The target is a type II toxin-antitoxin system HicB family antitoxin from Oscillospiraceae.

Target sequence: MIYSYPGCFFQRPDGKYCVVFSDLNNLAAFGSSFDQALANAVNLLAGYIYNLIMKKERIPEPSDIQTLRPYVGDGYSRAFFQTVNVDVDEYAKYYYNSKTEATVTLPRWLEEYARREQIDISAVIQAYLTERYNKQHTVG

Starting binder sequence: VNKKEYKEFVRALEDKMFEAADKLPPEDQQKFNQFFGPFFRNFPSGPPPSESFFKKFLDEFKNFFKNAGSLLGKILDELRRIFKAFLKKLRKQ

The predicted pose of the binder on its target:
């Protein structure tokens, strides 16, 4: 799922950057270069939205970037708006790839069948969920 | 608290934000920026916050960052010192 928010990029005279998302309670990312600040902003935005989704909280609507006006604060030489796009599902896949446990409940006869046939239930669940995820993302 | 003292405080905080961006692993950066990001929107341009604001902020800070790892903990300890020093200056005025 792609989420897009305008970020205000504040540049210091020494080339360091701060990126602020006014629509997301002034969420801010910092970097020693434009590329680092952008990368940190992408990760920060994706993680913030992912947490809202997992908590089932309201996701703020993005402002129209054409209506926004940057202002330059003390200690910064330049400010501008740029849209930051994130794929929250790809973020989760990349940063939460470590294994975790889940408990499943099966009818006794089915659990006994799987055990007798030496079927790895975890592998079956993972294969199905991975296939379903890939079908939802088949456009790319 | 005069403008110079407030600007010094804000700059010290910004220096810690850039240090965190360079040194912390992504999960720690994310938590750190989520807590401090909104804080910076309001500080550089506005009047110094009240003493009561800082007391509440320090309480939230303590609760939010329980059991931080060693590197995150070091950065947070330095930040606590910066906040406490500034709070002392607010009390004198």
């Amino acid at each position: 799922m792609i989420y897009s928010y305008p970020g205000c990029f504040f540049q210091r005279p020494d080339g360091k950057y701060c990126v602020v998302f006014s629509d997301l309670n002034n969420l801010a990312a910092f970097g020693s270069s434009f590329d680092q600040a952008l990368a940190n902003a992408v990760n920060l935005l994706a993680g913030y939205i992912y947490n809202l989704i997992m908590k089932k909280e309201r996701i703020p609507e993005p402002s129209d970037i054409q209506t926004l006006r940057p202002y330059v604060g003390d200690g910064y030489s330049r400010a501008f708006f740029q849209t930051v796009n994130v794929d929250v599902d790809e973020y989760a896949k990349y940063y939460y790839n470590s294994k975790t446990e889940a408990t499943v409940t099966l009818p006794r006869w089915l659990e006994e069948y799987a055990r007798r046939e030496q079927i790895d239930i975890s592998a079956v669940i993972q294969a199905y969920l991975t296939e379903r995820y890939n079908k939802q993302h088949t456009v790319g | 608290v005069n403008k110079k003292e407030y600007k010094e405080f804000v700059r010290a905080l910004e220096d810690k934000m850039f240090e965190a961006a360079d040194k912390l692993p992504p999960e720690d950066q994310q938590k750190f920026n989520q807590f401090f990001g909104p804080f910076f929107r309001n500080f550089p341009s506005g009047p110094p916050p009240s003493e009561s604001f800082f007391k509440k902020f320090l309480d939230e800070f303590k609760n939010f960052f329980k059991n931080a790892g060693s590197l995150l903990g070091k950065i947070l300890d330095e930040l606590r010192r910066i906040f406490k020093a500034f709070l002392k200056k607010l009390r004198k005025q």

All structures and binding outcomes described here were predicted by computation, and none was measured in an experiment.

The first variant combined Q30N, F39Y, F40Y and P44R, all in the binder's second helix. Gln30 had rested against target Leu44 and Gly47, Phe40 lay on target Phe30, Pro44 grazed target Asp74, and Phe39 had no lasting contact. The variant outperformed the starting design in silico and became the template for further substitutions. Asn30 hydrogen-bonded to the target's Tyr91 and Asn43 backbone, Tyr40 to target Tyr76, and Arg44 to the target's Asp74 backbone, while Tyr39 remained unengaged. The added polar contacts probably helped, although no single substitution could be credited.

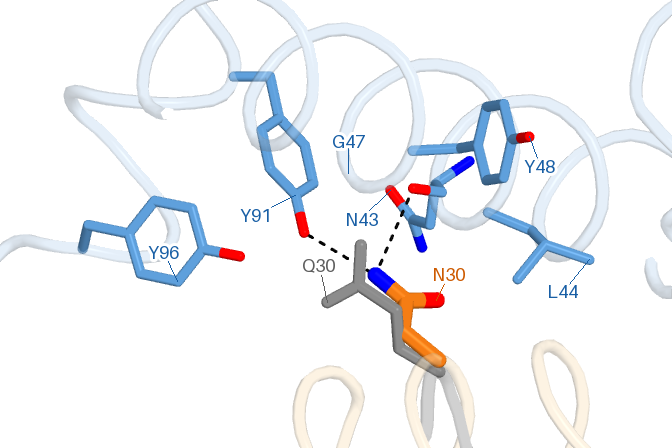
Q30N is shown near target Asn43, Leu44, Gly47 and Tyr91, with the old side chain gray, the new one orange and the target's residues blue. Dashes in these pictures mark polar contacts in a single prediction; only those that persist from model to model count as bonds in the text.

Q29L and F36L came next, in the same helix. Gln29 had only brushed target Asn40, and Phe36 made no persistent contact. The pair was predicted to be beneficial and joined the template. Leu29 settled against target Asn40, whereas Leu36 stayed off the interface. In the first helix, the binder's Ala21 backbone and Asp22 gained hydrogen bonds to target Gln36 and Ser32, respectively, suggesting that both helices sat more snugly.

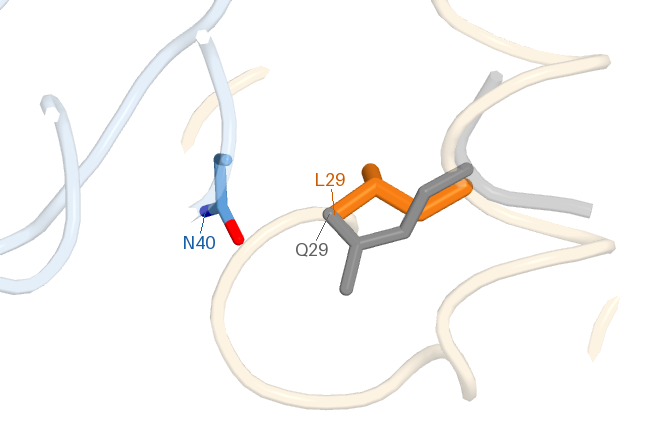
Q29L is shown beside target Asn40.

F18E and A21R placed charges in the first helix. Phe18 had nestled among target Arg12, Lys16, Tyr17, Phe30 and Gly31, while Ala21 touched target Phe30. This variant was predicted to bind far worse and was discarded. Glu18 formed salt bridges with target Arg12 and Lys16, and Arg21 reached target Asn40 and the Phe30 backbone, but the binder shifted and its Asn30 lost contacts. Exposed salt bridges may have been poor compensation for a buried ring, or the long arginine may have displaced the helix.

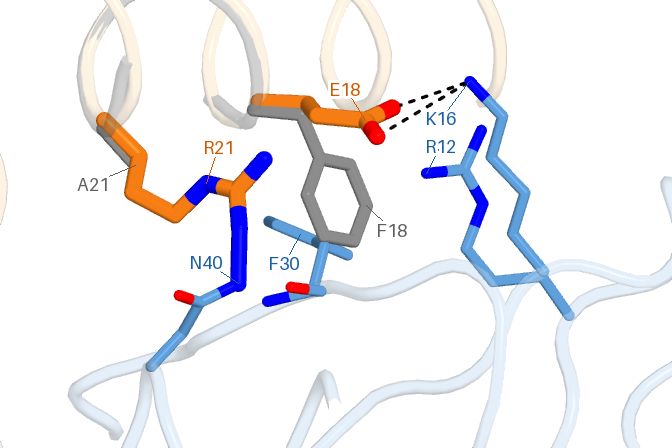
F18E and A21R are shown with target Arg12, Lys16, Phe30 and Asn40.

M17S shortened a first-helix side chain that lay against target Phe30. The substitution was predicted to be neutral, and the template kept methionine. Ser17 still touched the target ring, while gains elsewhere, including a hydrogen bond from binder Gln34 to the target's Gly47 backbone, accompanied losses at binder Asn30 and Tyr40. The length of methionine appeared dispensable.

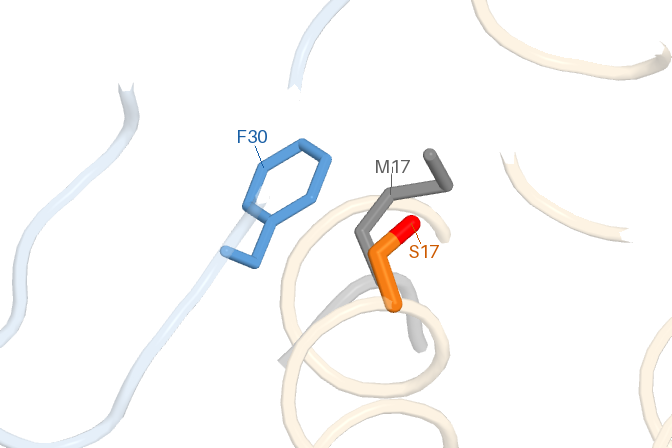
M17S is shown beside target Phe30.

Another variant carried D15W, M17W, G37T and Y40M. Binder Asp15 had skimmed target Arg12, and Gly37, in the second helix, lay just within reach of target Asn26 and Ala28. Met17 and Tyr40 both touched target Phe30, with Tyr40 also bonded to target Tyr76. The combination underperformed severely in silico and was dropped. It could not be placed reliably on the target, so crowding by the tryptophans was only a conjecture.

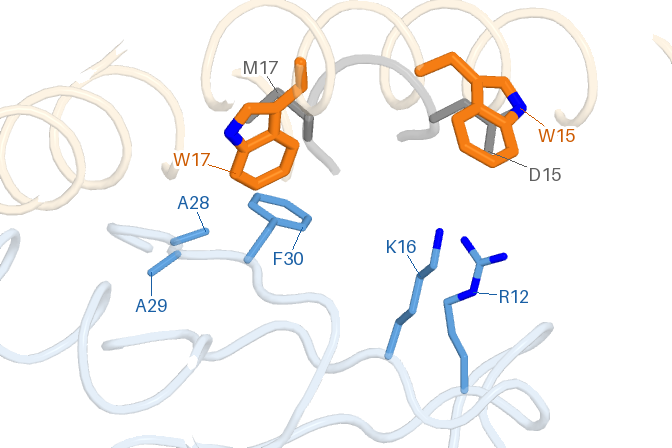
D15W and M17W are shown near target Arg12, Lys16, Ala28, Ala29 and Phe30.

E14D, M17I, L29I and Y40V were then tested together. Glu14, in the first helix, had formed a salt bridge with target Arg12 and a hydrogen bond with target Tyr76. Met17 and Tyr40 flanked target Phe30, and Leu29 met target Asn40. The predicted effect was strongly deleterious, leaving the template unchanged. No dependable binding mode emerged. Isoleucine and valine branch at the beta carbon and suit helices less well than methionine or leucine, which may have contributed.

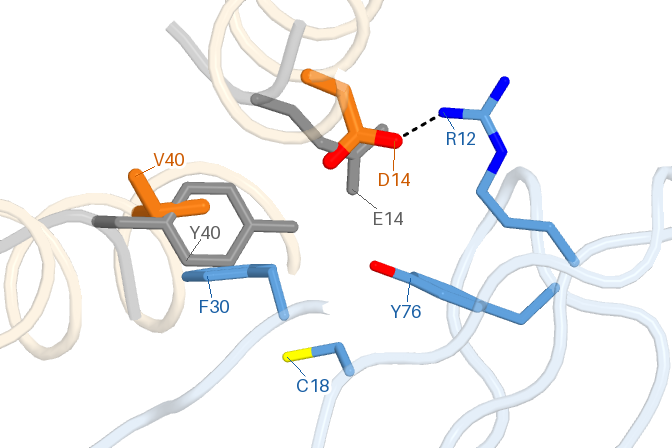
E14D and Y40V are shown with target Arg12, Cys18, Phe30 and Tyr76.

E14D was next examined alone, shortening the binder's link to target Arg12 and Tyr76 by one methylene group. Binding was predicted to be worse, so glutamate stayed. Asp14 retained the negative charge but made only glancing contact with either partner. The carboxylate apparently needed the longer side chain to reach them.

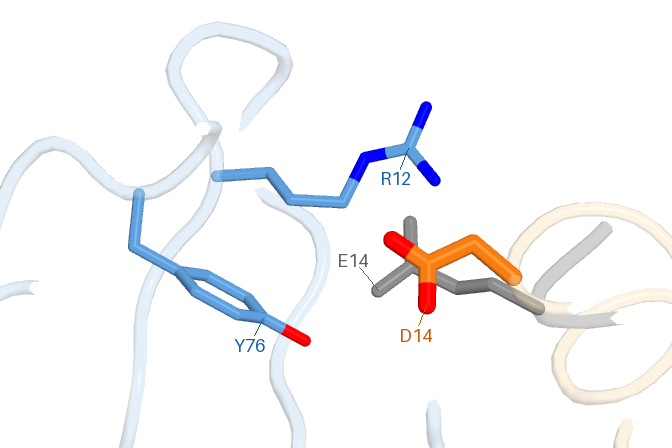
E14D is shown with target Arg12 and Tyr76.

G37A added a methyl group where the binder's second helix passed close to target Asn26 and Ala28. It underperformed the template in silico and was not retained. Ala37 touched target Leu27, but the hydrogen bonds from binder Ala21 to target Gln36 and from binder Arg44 to the target's Asp74 backbone disappeared. Although alanine generally stabilizes helices, the methyl may have nudged the interface without supplying a polar bond in return.

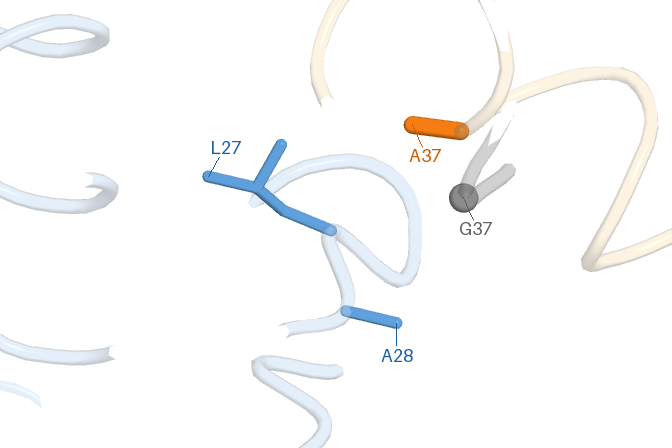
G37A is shown with target Leu27 and Ala28.

F18T was paired with G37T, altering both the ring lodged between target Arg12 and Phe30 and the glycine near target Ala28. The variant was predicted to bind much worse and was set aside. Thr18 reached only target Gly31 and Ser32, and Thr37 made little contact. Binder Glu14 also lost its salt bridge, and Ala21 lost its hold on target Phe30 and Gln36. These losses suggested a loosened first helix, though the substitutions were not separated here.

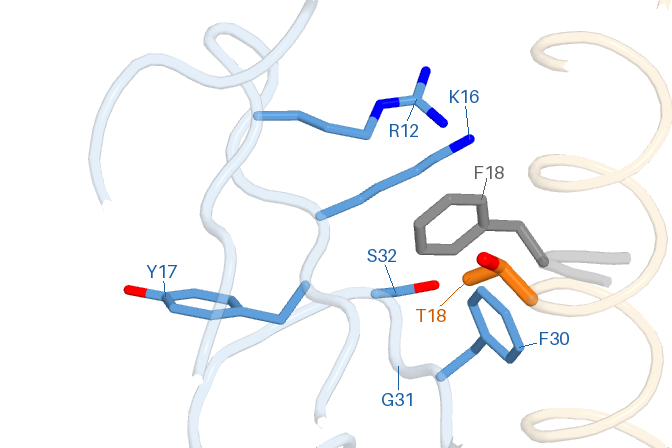
F18T is shown with target Arg12, Lys16, Tyr17, Phe30, Gly31 and Ser32.

The following variant contained M17F, F18D, L29H and R44Y. Binder Met17 and Phe18 had shared target Phe30, Leu29 adjoined target Asn40, and Arg44 lay along target Tyr76 while bonding to the Asp74 backbone. In silico it fell far below the template, which stood. With no trustworthy model of the complex, the cause remained uncertain, but losing the Phe18 ring again was a plausible factor.

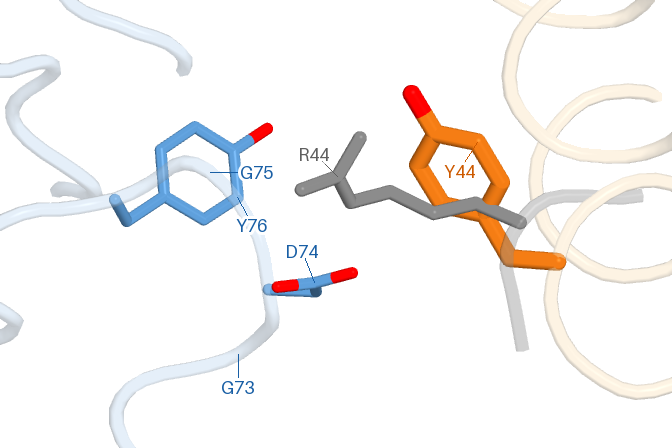
R44Y is shown near target Gly73, Asp74, Gly75 and Tyr76.

G37T was then introduced by itself, at the glycine facing target Asn26 and Ala28. It was predicted to be beneficial and entered the template. Thr37 hydrogen-bonded to the backbone of target Ala28 and fitted against Ala28 and Phe30. Binder Pro38 and Arg41 gained contacts with target Asn25 and Ala28, respectively, although Tyr40 lost its bond to target Tyr76. Unlike alanine, threonine has a hydroxyl that can engage the backbone of a strand, which probably explained the difference. The result also implicated F18T in the earlier pair's decline.

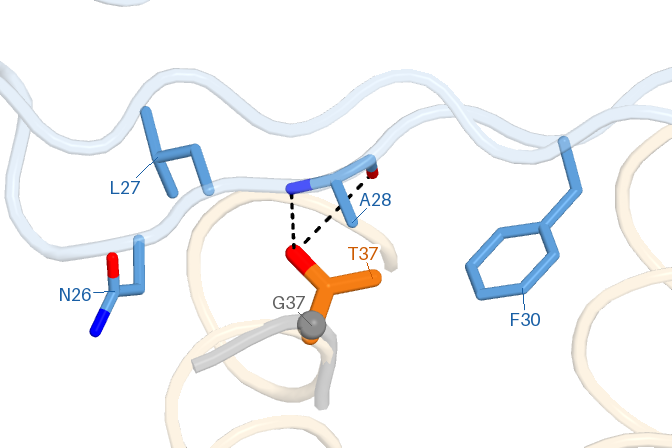
G37T is shown with target Asn26, Leu27, Ala28 and Phe30.

A21S and E27K followed. Binder Ala21 had touched target Phe30 and bonded through its backbone to Gln36, while Glu27, in the second helix, leaned on target Tyr96. Predicted binding was essentially unchanged, and neither was adopted. Ser21 kept the ring contact and hydrogen-bonded to the target's Phe30 backbone, and Lys27 lay against target Tyr95. Similar contacts seemed to have replaced those given up.

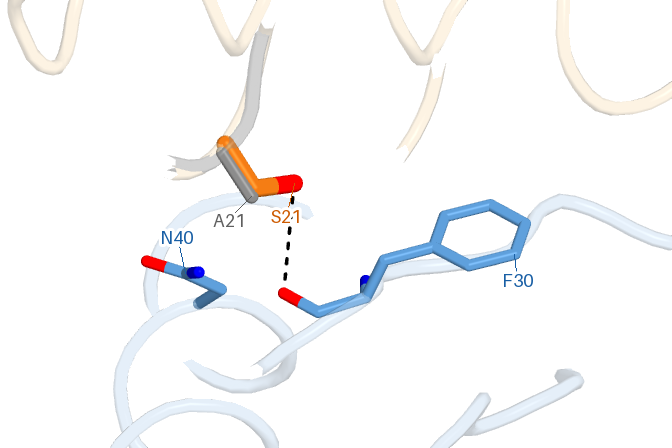
A21S is shown with target Phe30 and Asn40.

Q34F and Y40V altered the second helix. Gln34 had rested on target Tyr48 and hydrogen-bonded to Asn51 and the Gly47 backbone, while Tyr40 touched target Phe30. The combination was predicted to be neutral, so the template remained. Phe34 spread over target Leu44, Gly47 and Tyr48, Val40 had no steady partner, and binder Glu14 lost its salt bridge. Nonpolar burial, with new contacts from binder Arg41 and Asn42, may have offset the losses.

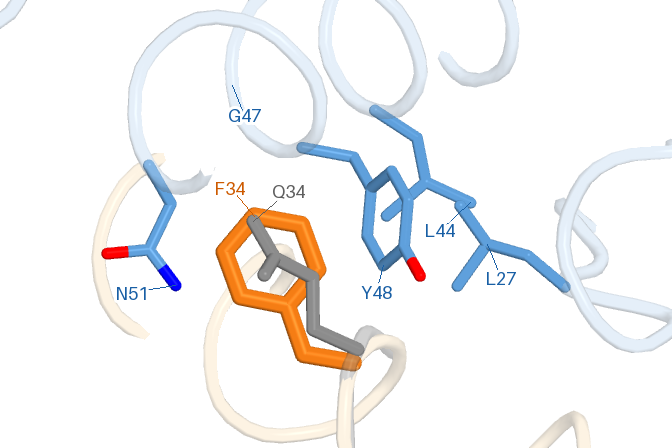
Q34F is shown with target Leu27, Leu44, Gly47, Tyr48 and Asn51.

F18I, N33Y, Q34S and T37I were made together. Binder Phe18 had occupied its site beside target Phe30, Asn33 touched target Leu44, Gln34 bonded to target Gly47 and Asn51, and Thr37 bonded to target Ala28. The set was predicted to be highly deleterious and was rejected. No reliable complex was obtained. Removing both the aromatic ring and the threonine hydroxyl could have weakened each helix's attachment, but individual effects were unresolved.

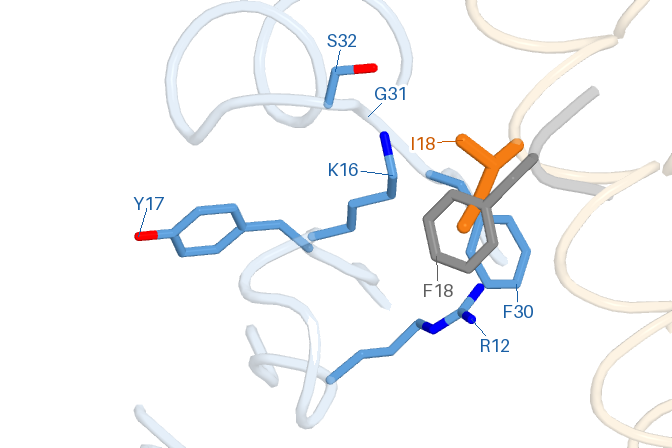
F18I is shown with target Arg12, Lys16, Tyr17, Phe30, Gly31 and Ser32.

A further variant combined A21Q, N30A, Y40V and R44E. Binder Ala21 and Tyr40 had contacted target Phe30, Asn30 bonded to the target's Asn43 backbone, and Arg44 bonded to target Asp74 and Tyr76. It underperformed by a wide margin in silico and was not kept. The binder moved, with Gln21 reaching target Asn40, Ala30 meeting target Gly47 and Tyr48, and Glu44 bonding to target Tyr71. Val40 was unengaged, and binder Phe18 lost part of its site. Added bulk at position 21 or reversed charge near target Asp74 might have driven the shift.

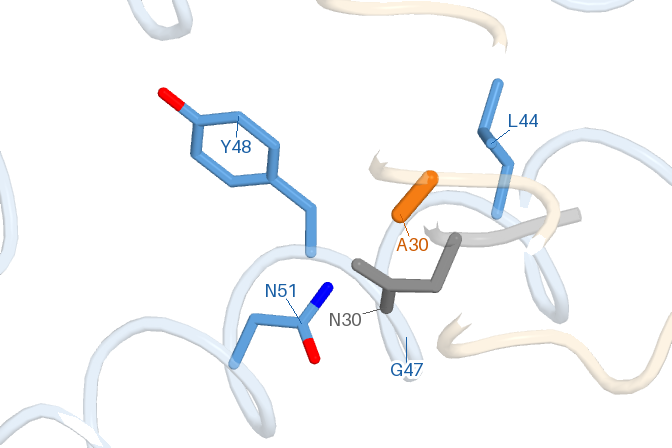
N30A is shown with target Leu44, Gly47, Tyr48 and Asn51.

E14V, A21S, N30T and R44Q changed the binder residues linked, respectively, to target Arg12, to Phe30 and Gln36, to Asn43, and to Asp74 and Tyr76. Far worse binding was predicted, and the template was retained. The binder's position could not be assigned with confidence. Because A21S had been tolerated in another variant, disruption of the other polar contacts seemed the likelier cause.

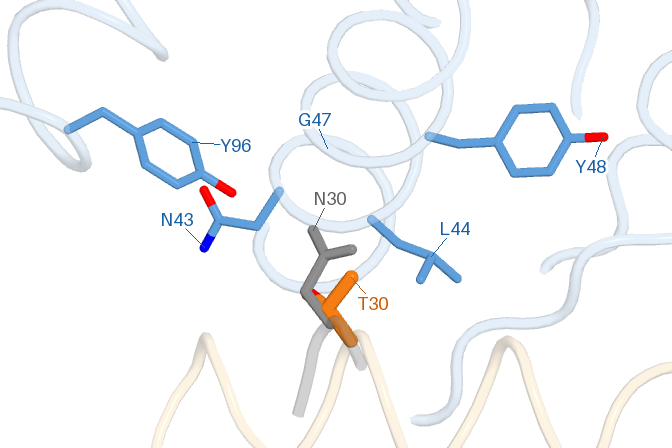
N30T is shown with target Asn43, Leu44, Gly47, Tyr48 and Tyr96.

M17V replaced the binder's methionine beside target Phe30 with a shorter, branched residue. This substitution was predicted to be strongly deleterious, and methionine stayed. Val17 still touched the ring, but binder Gln34, Pro38 and Arg41 lost contacts with target Asn51, Asn25 and Ala28, respectively. Local contacts did not explain so large an effect. Since serine had been tolerated in an earlier template, branching was a more plausible cause than lost length.

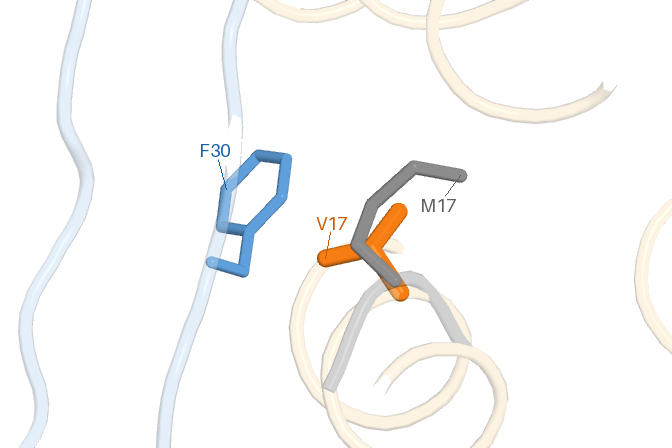
M17V is shown beside target Phe30.

The best design was therefore the template carrying Q29L, Q30N, F36L, G37T, F39Y, F40Y and P44R. Its interface was modelled with confidence, and it was predicted to bind far better than the starting design.

Final binder sequence: VNKKEYKEFVRALEDKMFEAADKLPPEDLNKFNQFLTPYYRNFRSGPPPSESFFKKFLDEFKNFFKNAGSLLGKILDELRRIFKAFLKKLRKQ

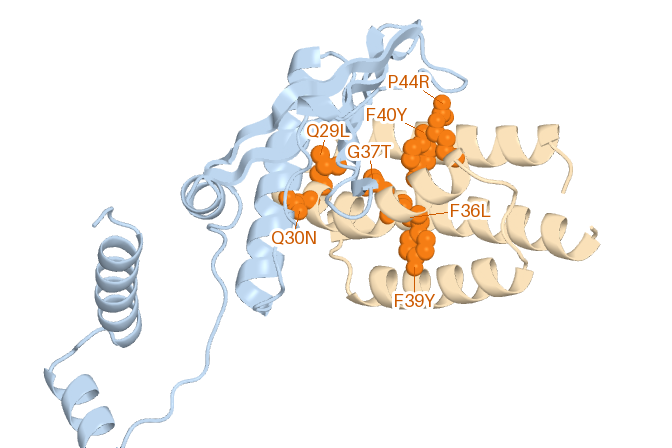
The whole final complex is shown with the target pale blue, the binder pale orange and the side chains that differ from the start as orange spheres.

For this target, the predictions favored two helices gathered around target Phe30. In the binder's first helix, they favored phenylalanine at 18, a glutamate at 14 long enough to reach target Arg12, a small residue at 21, and an unbranched residue such as methionine at 17. In the second, the clearest preference was for threonine at 37, bonding to the target's Ala28 backbone. Asn30 near target Asn43 and Arg44 near target Asp74 and Tyr76 also supported the modelled interface, although neither was tested alone. Binder positions 27, 34 and 40 appeared more permissive in the pairs examined. The predictions disfavored aspartate at 14, valine at 17 and alanine at 37, along with every combination that removed the ring at 18 or placed a long side chain at 21.